Student: The target is poly(rC) binding protein 4 from Sarcopterygii, possibly just one domain of it. Its sequence is: LSVGIETGAQTSCQELLIPNDVIGCVIGRQGSKINEIRQMSGAQIKIGNQTEGTNDRHVTITGNPLSISLAQYLITTWLSSEYT

The binder is an antibody Fv, starting as: VH: QVQLQQSDAELVKPGASVKISCKASGYDFLFDFLHWAKQKPEQGLEWIGYILQVNGYTKYNEKFKGKATLTADKSSSTAYMQLNSLTSEDSAVYFCKRNRNAHWGQGTTLTVSS VL: DIQMTQSPASLSVSVGETVTITCRASENIGNRWAWYQQKQGKSPQLLVYAAGNLADGVPSRFSGSGSGTQYSLKINSLQSEDFGSYYCQHRYSFRLTFGGGTRLEIK

Backbone model:
């Protein structure tokens, strides 16, 4: 979806593919990490079911462009070993 | 080249407030976030909190809620930490630290003395 | 809350000796840890991060290892420039947690 679903702001949708073996890091204990990313970015983030025939999960990010960019940044930052 | 340049040492009286700055250069200041840490003389490092500069989102160590306030000025690429109601327990070196790539400011020494 | 317990708090050793500094977390923290060296009056400098990667310019006499809740920094054949303080750091939920530090002194 490329159109907004929220009040007053243009929204769009971006999809990421995240390997199944690391998706737990994005979710965190009892969803704590993904909830923090939602709060920091202001984006809606949905983690889809395991994609059949692949080793990836679809992560759908919905919001205005800044919120989407922030959510993508936070997810990649969390997954990168170069952050200390 | 990444640099985090902190403001000069401060000598202040108990009960006052101080605002320490951390000016960033050499990277995308807005799409990163900055941590602050406290180090009392000959003691360990203590995490204060972080700020996400682009939208001002902050997270604090519970110990520092009410003591520290983190802000950022996007136009000057400068982050700030204000410390309120100073006591001798606040005397320490304070560091800013970039979240990415382990870059640290040089530290700002705060001395609270009557 | 994740607690980081670092030991020993101090060591007095001679050049050429081998030391191990240990950091223990209150729960499994994966590989989101780092070790820093700090000289008197200076800011911390990264030594080892993640799954034992050496930071640029760090001599191979430094190594880091660990899994689960325990992580160690080993310094083989200490040199005079290795004296100072050492800190472990862990990151969870974008927060940082530091160990209490280890002061490494000349005997």

Where do they meet?

Tutor: On a mostly helical surface. Numbering sequentially along each chain, the target offers a hydrophobic patch of M40, L66, L70, Y73, L74 and W78, with polar K33, E36 and Q39 nearby and a terminal loop ending in E82, Y83 and T84. All structures here are predicted, and effects on binding are computed from their interfaces rather than measured.

Student: What happens in the mutant with VH Y50W and VL R32K?

Tutor: VH Y50 hydrogen-bonds to target E36 and rests against M40, while VL R32 lies against target W78 and hydrogen-bonds to its backbone. The pair is expected to reduce affinity, so the starting Fv remains the working design. The mutant cannot be placed reliably on the target. Losing the tyrosine hydroxyl or arginine's flat guanidinium group could matter, but their effects cannot be separated.

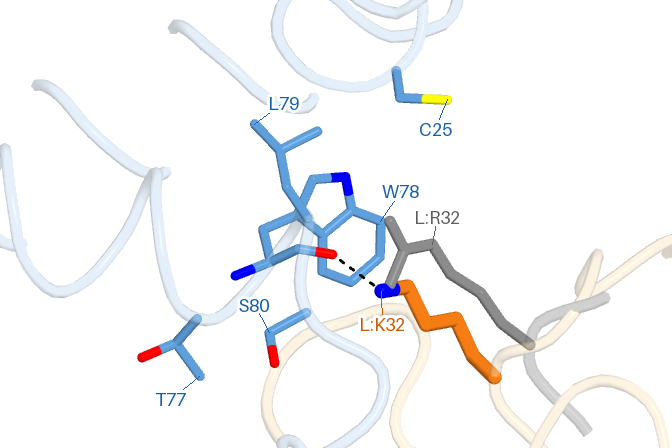
VL R32K near target T77, W78 and L79, with the old side chain in gray, the new one in orange and target residues in blue. These views use one predicted model apiece and draw its polar contacts as dashes; the text follows the consensus of the predictions, so the two can differ.

Student: How about VH L52Y with VL S93Y?

Tutor: VH L52 sits against target M40 and L70, and VL S93 grazes target S32, K33, E36 and W78. This mutant is expected to reduce affinity sharply and is dropped. Its binding geometry is uncertain, though one or both tyrosines may be too bulky for the space available.

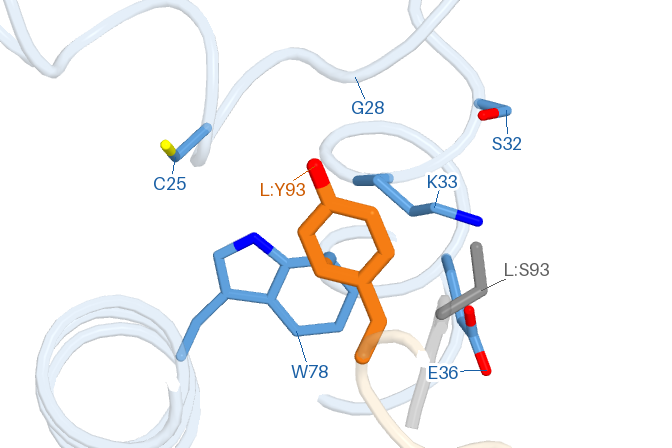
VL S93Y beside target S32, K33, E36 and W78.

Student: What do VL R32L and VL Y92E do?

Tutor: VL R32 contacts target W78 and bonds to its backbone, while VL Y92 skims target K33 and W78. Expected affinity is about unchanged, and the pair is not kept. VL L32 still lies against W78 without the hydrogen bond, VL E92 brushes target R29 and S32, and VH F33 loses contact with target Y73. The backbone bond seems dispensable in this combination.

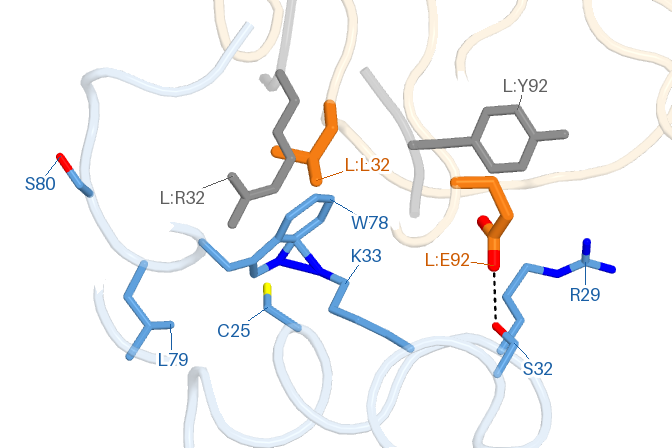
VL R32L and VL Y92E near target R29, S32, K33 and W78.

Student: And VH Y57R together with VH R100N?

Tutor: VH Y57 covers target Q39 and M40, with a hydrogen bond to Q39, and VH R100 leans on target Y83. A large reduction in affinity is expected, so neither mutation is kept. There is no trustworthy model of the new contacts. Plausibly, a charged arginine replaces the ring over M40 poorly, or asparagine is too short to reach the target.

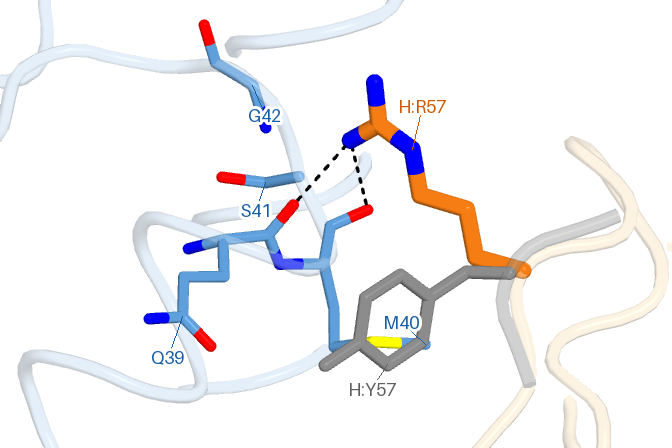
VH Y57R beside target Q39 and M40.

Student: What about VH A102P alone?

Tutor: VH A102 only just reaches target T84. Proline is expected to leave affinity much the same, and the working design stays. Its contact with T84 is equally faint, which suggests that this side chain contributes little.

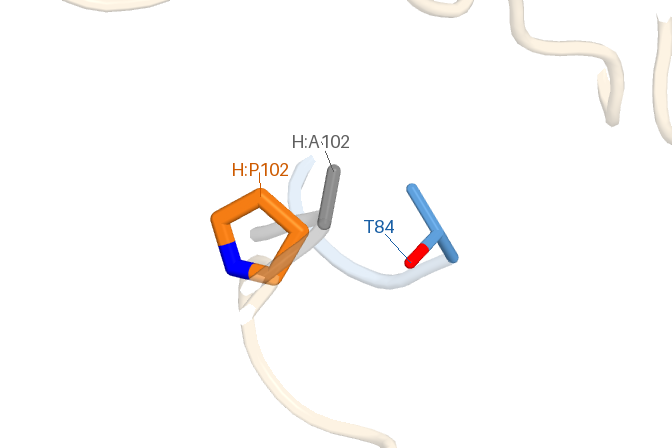
VH A102P next to target T84.

Student: What does VH N55Y do?

Tutor: VH N55 hydrogen-bonds to the backbone of target M40. Tyrosine is expected to reduce affinity greatly and is rejected. No dependable complex emerges, but here a single mutation is responsible. A short amide probably fits close to the target backbone, where a long aromatic side chain cannot reproduce its bond.

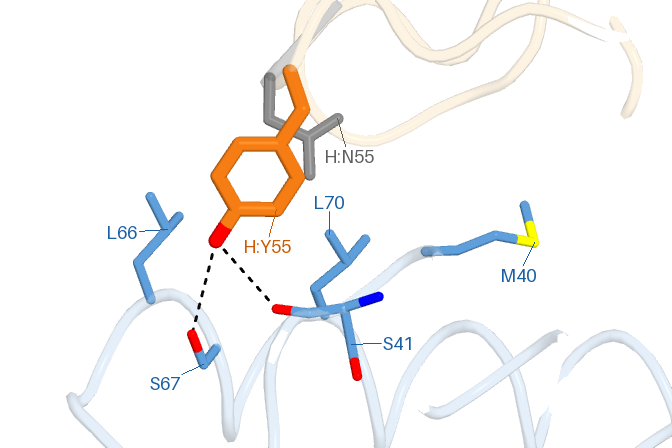
VH N55Y among target M40, S41, L66 and L70.

Student: Suppose VL R91F is combined with VL Y92N.

Tutor: VL R91 rests against target W78 and Y83, and VL Y92 lightly contacts target K33 and W78. No real change in affinity is expected, so both are set aside. VL F91 retains W78 but not Y83, and VL N92 has the same faint contacts as tyrosine. The charge at VL 91 does not appear essential.

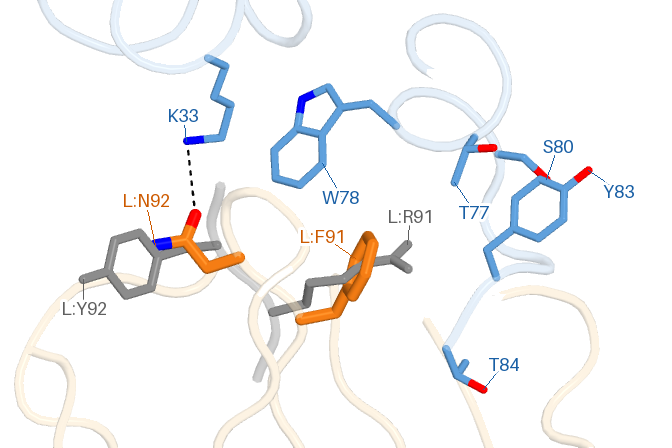
VL R91F and VL Y92N with target K33, W78 and Y83.

Student: How does VH N101S fare?

Tutor: VH N101 brushes target E82 and T84. Serine is expected to enhance affinity, and it enters the working design. It makes only glancing contact with target Y83 and T84, so the contacts do not explain the gain.

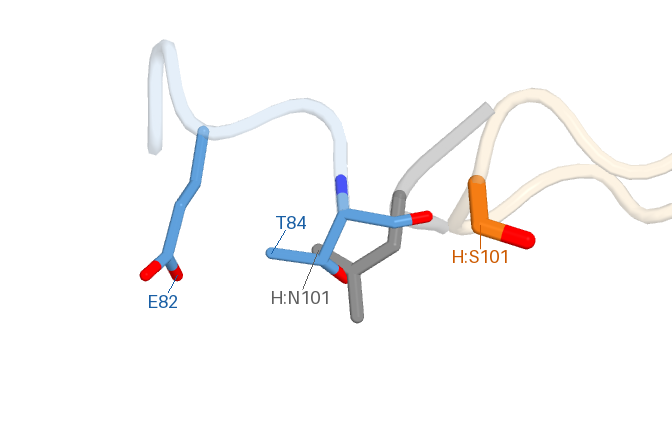
VH N101S near target E82 and T84.

Student: On that background, what of VH L52V?

Tutor: VH L52 contacts target M40 and L70. This mutation is expected to enhance affinity and is carried forward. Valine keeps M40, while it and VH V54 both let go of L70 in this model, and VH F33 gains target L74. A shorter hydrophobic side chain may let its neighbors settle better against the helices, which would also fit the poor result of the mutant with tyrosine here.

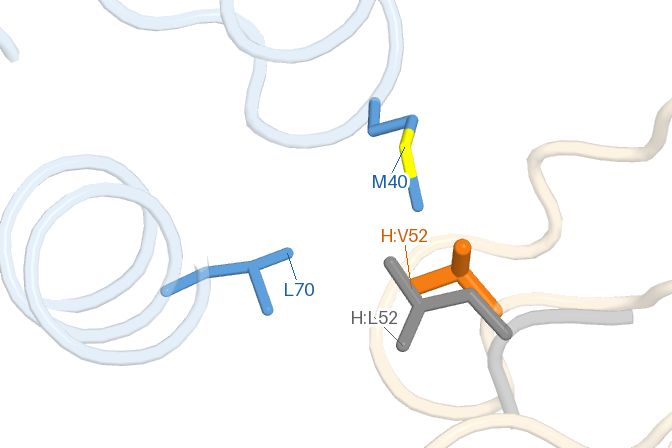
VH L52V beside target M40 and L70.

Student: What follows from VH F33P plus VH N99F?

Tutor: VH F33 now lies against target M40 and L74, whereas VH N99 has no consistent target contact. Together the mutations are expected to enhance affinity, and both join the working design. VH P33 retains L74, VH F99 reaches target M40 and Y83, and VH F31 picks up target L70. The new ring in CDR-H3 seems to take over M40 from CDR-H1 while also engaging the terminal loop, though neither mutation can be credited alone.

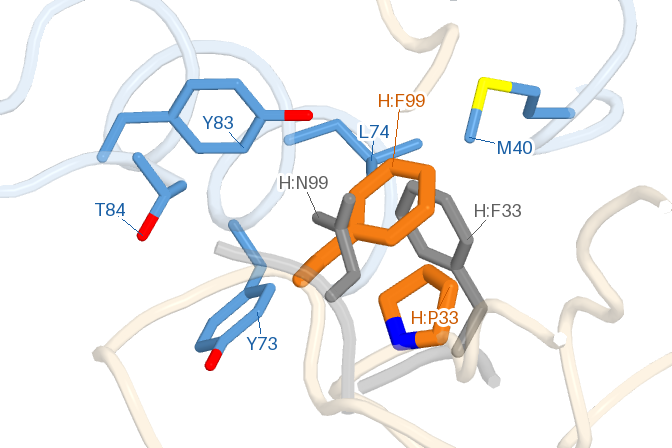
VH F33P and VH N99F with target M40, Y73, L74 and Y83.

Student: And VL Y92M?

Tutor: VL Y92 grazes target W78. Affinity is expected to hold steady, and tyrosine stays. Methionine touches W78 just as lightly, and VH K97 loses its hydrogen bond to the backbone of target T84. Since glutamate and asparagine also appear in neutral mutants, VL 92 looks peripheral.

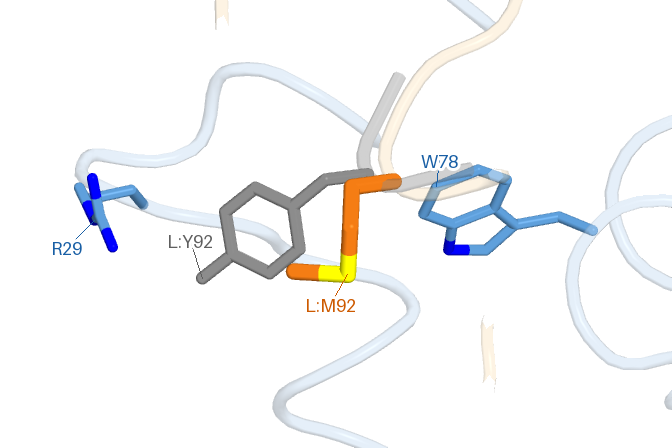
VL Y92M near target R29 and W78.

Student: What if VH R100K accompanies VH A102P?

Tutor: In the working design, VH R100 lies along target Y73 and T77, and VH A102 skims target T84. The expected effect on affinity is negligible, so neither is adopted. VH K100 keeps only T77, VH P102 still skims T84, and VH K59 gains contact with target E36. The small losses and gains may cancel.

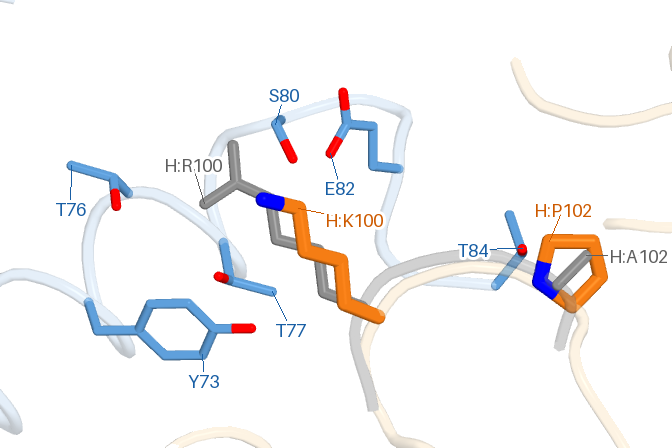
VH R100K and VH A102P with target Y73, T77 and T84.

Student: What is the prediction for VH S101P?

Tutor: VH S101 sits at the fringe of target E82 and T84. Proline is expected to give similar affinity, and serine is retained. VH P101 brushes only E82, while VH R100 gains target S80 and E82, and VL A34 gains target T84. The serine hydroxyl therefore seems unnecessary.

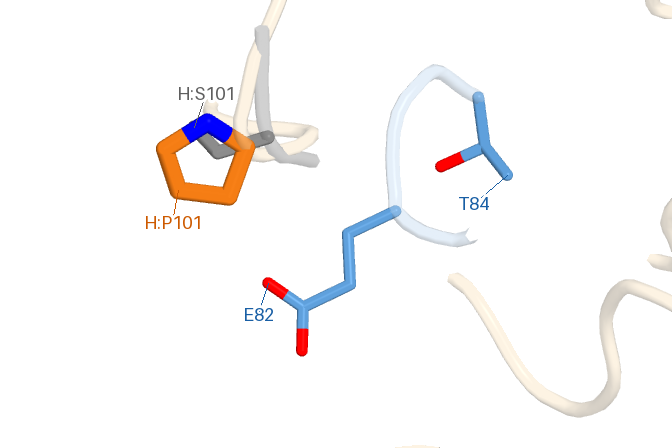
VH S101P beside target E82 and T84.

Student: And for VL A50G?

Tutor: VL A50 has a faint contact with target S81. Removing its methyl group is expected to make little difference to affinity, so alanine remains. Glycine has no persistent target contact, suggesting that the methyl adds little.

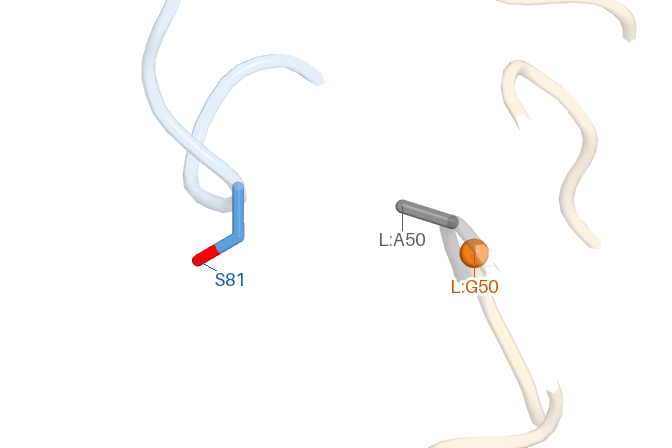
VL A50G next to target S81.

Student: How do VH F99L and VH S101Q behave together?

Tutor: VH F99 contacts target M40 and Y83, and VH S101 grazes target E82 and T84. Expected affinity stays level, and the working design is unchanged. VH L99 keeps Y83 but not M40, VH Q101 brushes E82, and VL F94 trades target K33 and I37 for L74. Leucine may supply enough hydrophobic surface, at least alongside glutamine.

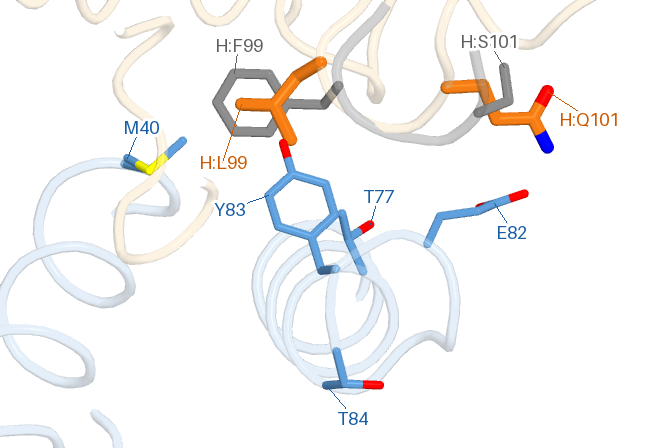
VH F99L and VH S101Q near target M40, E82, Y83 and T84.

Student: What about VL Y49Q, in the framework?

Tutor: VL Y49 rests against target E82. The mutation is expected to be neutral for affinity and is not taken up. Glutamine makes no lasting target contact, but VH R100 now lies against E82 and forms a salt bridge with it, which may compensate.

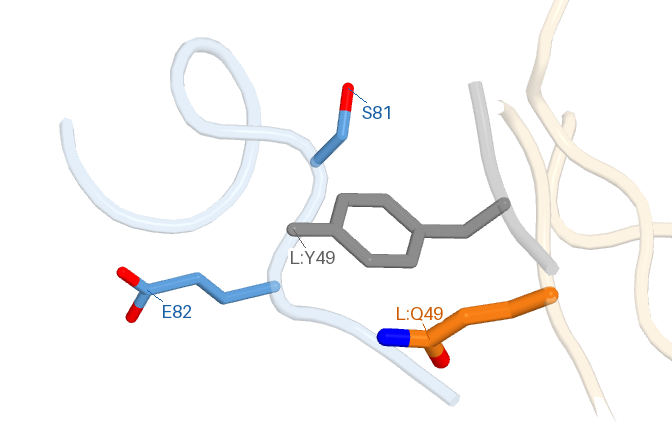
VL Y49Q beside target S81 and E82.

Student: Which design comes out best overall?

Tutor: The one with VH F33P, L52V, N99F and N101S and an unchanged VL. Its interface is predicted confidently, and the mutations together are expected to enhance affinity greatly over the start. Its sequence is: VH: QVQLQQSDAELVKPGASVKISCKASGYDFLFDPLHWAKQKPEQGLEWIGYIVQVNGYTKYNEKFKGKATLTADKSSSTAYMQLNSLTSEDSAVYFCKRFRSAHWGQGTTLTVSS VL: DIQMTQSPASLSVSVGETVTITCRASENIGNRWAWYQQKQGKSPQLLVYAAGNLADGVPSRFSGSGSGTQYSLKINSLQSEDFGSYYCQHRYSFRLTFGGGTRLEIK

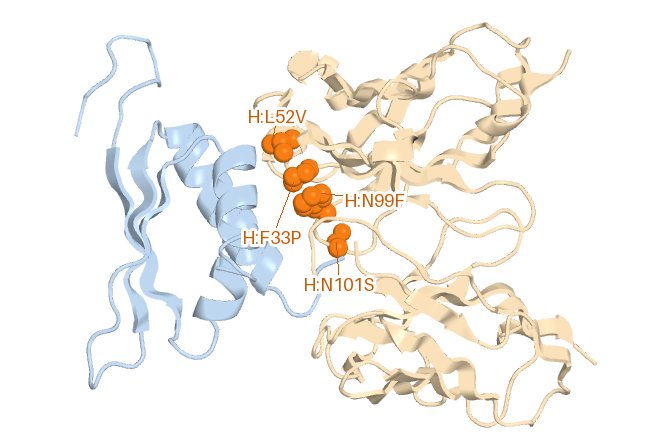
The whole final complex, with the target in pale blue, the binder in pale orange and the side chains that differ from the start as orange spheres.

Student: So what does this target want from a binder?

Tutor: The predictions favor hydrophobic cover around target M40, supplied in the final model by VH Y50, V52, Y57 and F99 and VL F94. They prefer a compact side chain at VH 52, where valine also reaches target L70 in that model. They also favor a hydrophobic residue at VH 99, against target Y83, paired with proline at VH 33, against target L74. VH F31 and V54 extend the cover to target L66, while VL R32 and F94 contact target W78.

Polar partners surround this core. VH N55 bonds to the target's M40 backbone, VH Y50 to target E36, VH Y57 to target Q39 and VH D32 to target Y73, while VH K59 and VL E27 form salt bridges with target E36 and R29, respectively. At VH 101, serine is favored over asparagine for unclear reasons, and proline does about as well as serine. VL 50, VL 92 and VH 102 tolerate the substitutions tried.

The clearest thing to avoid is tyrosine in place of the short amide at VH 55. On the weaker evidence of paired mutations, the predictions also favor keeping the tyrosines at VH 50 and 57 and avoiding bulky rings at VH 52 and VL 93.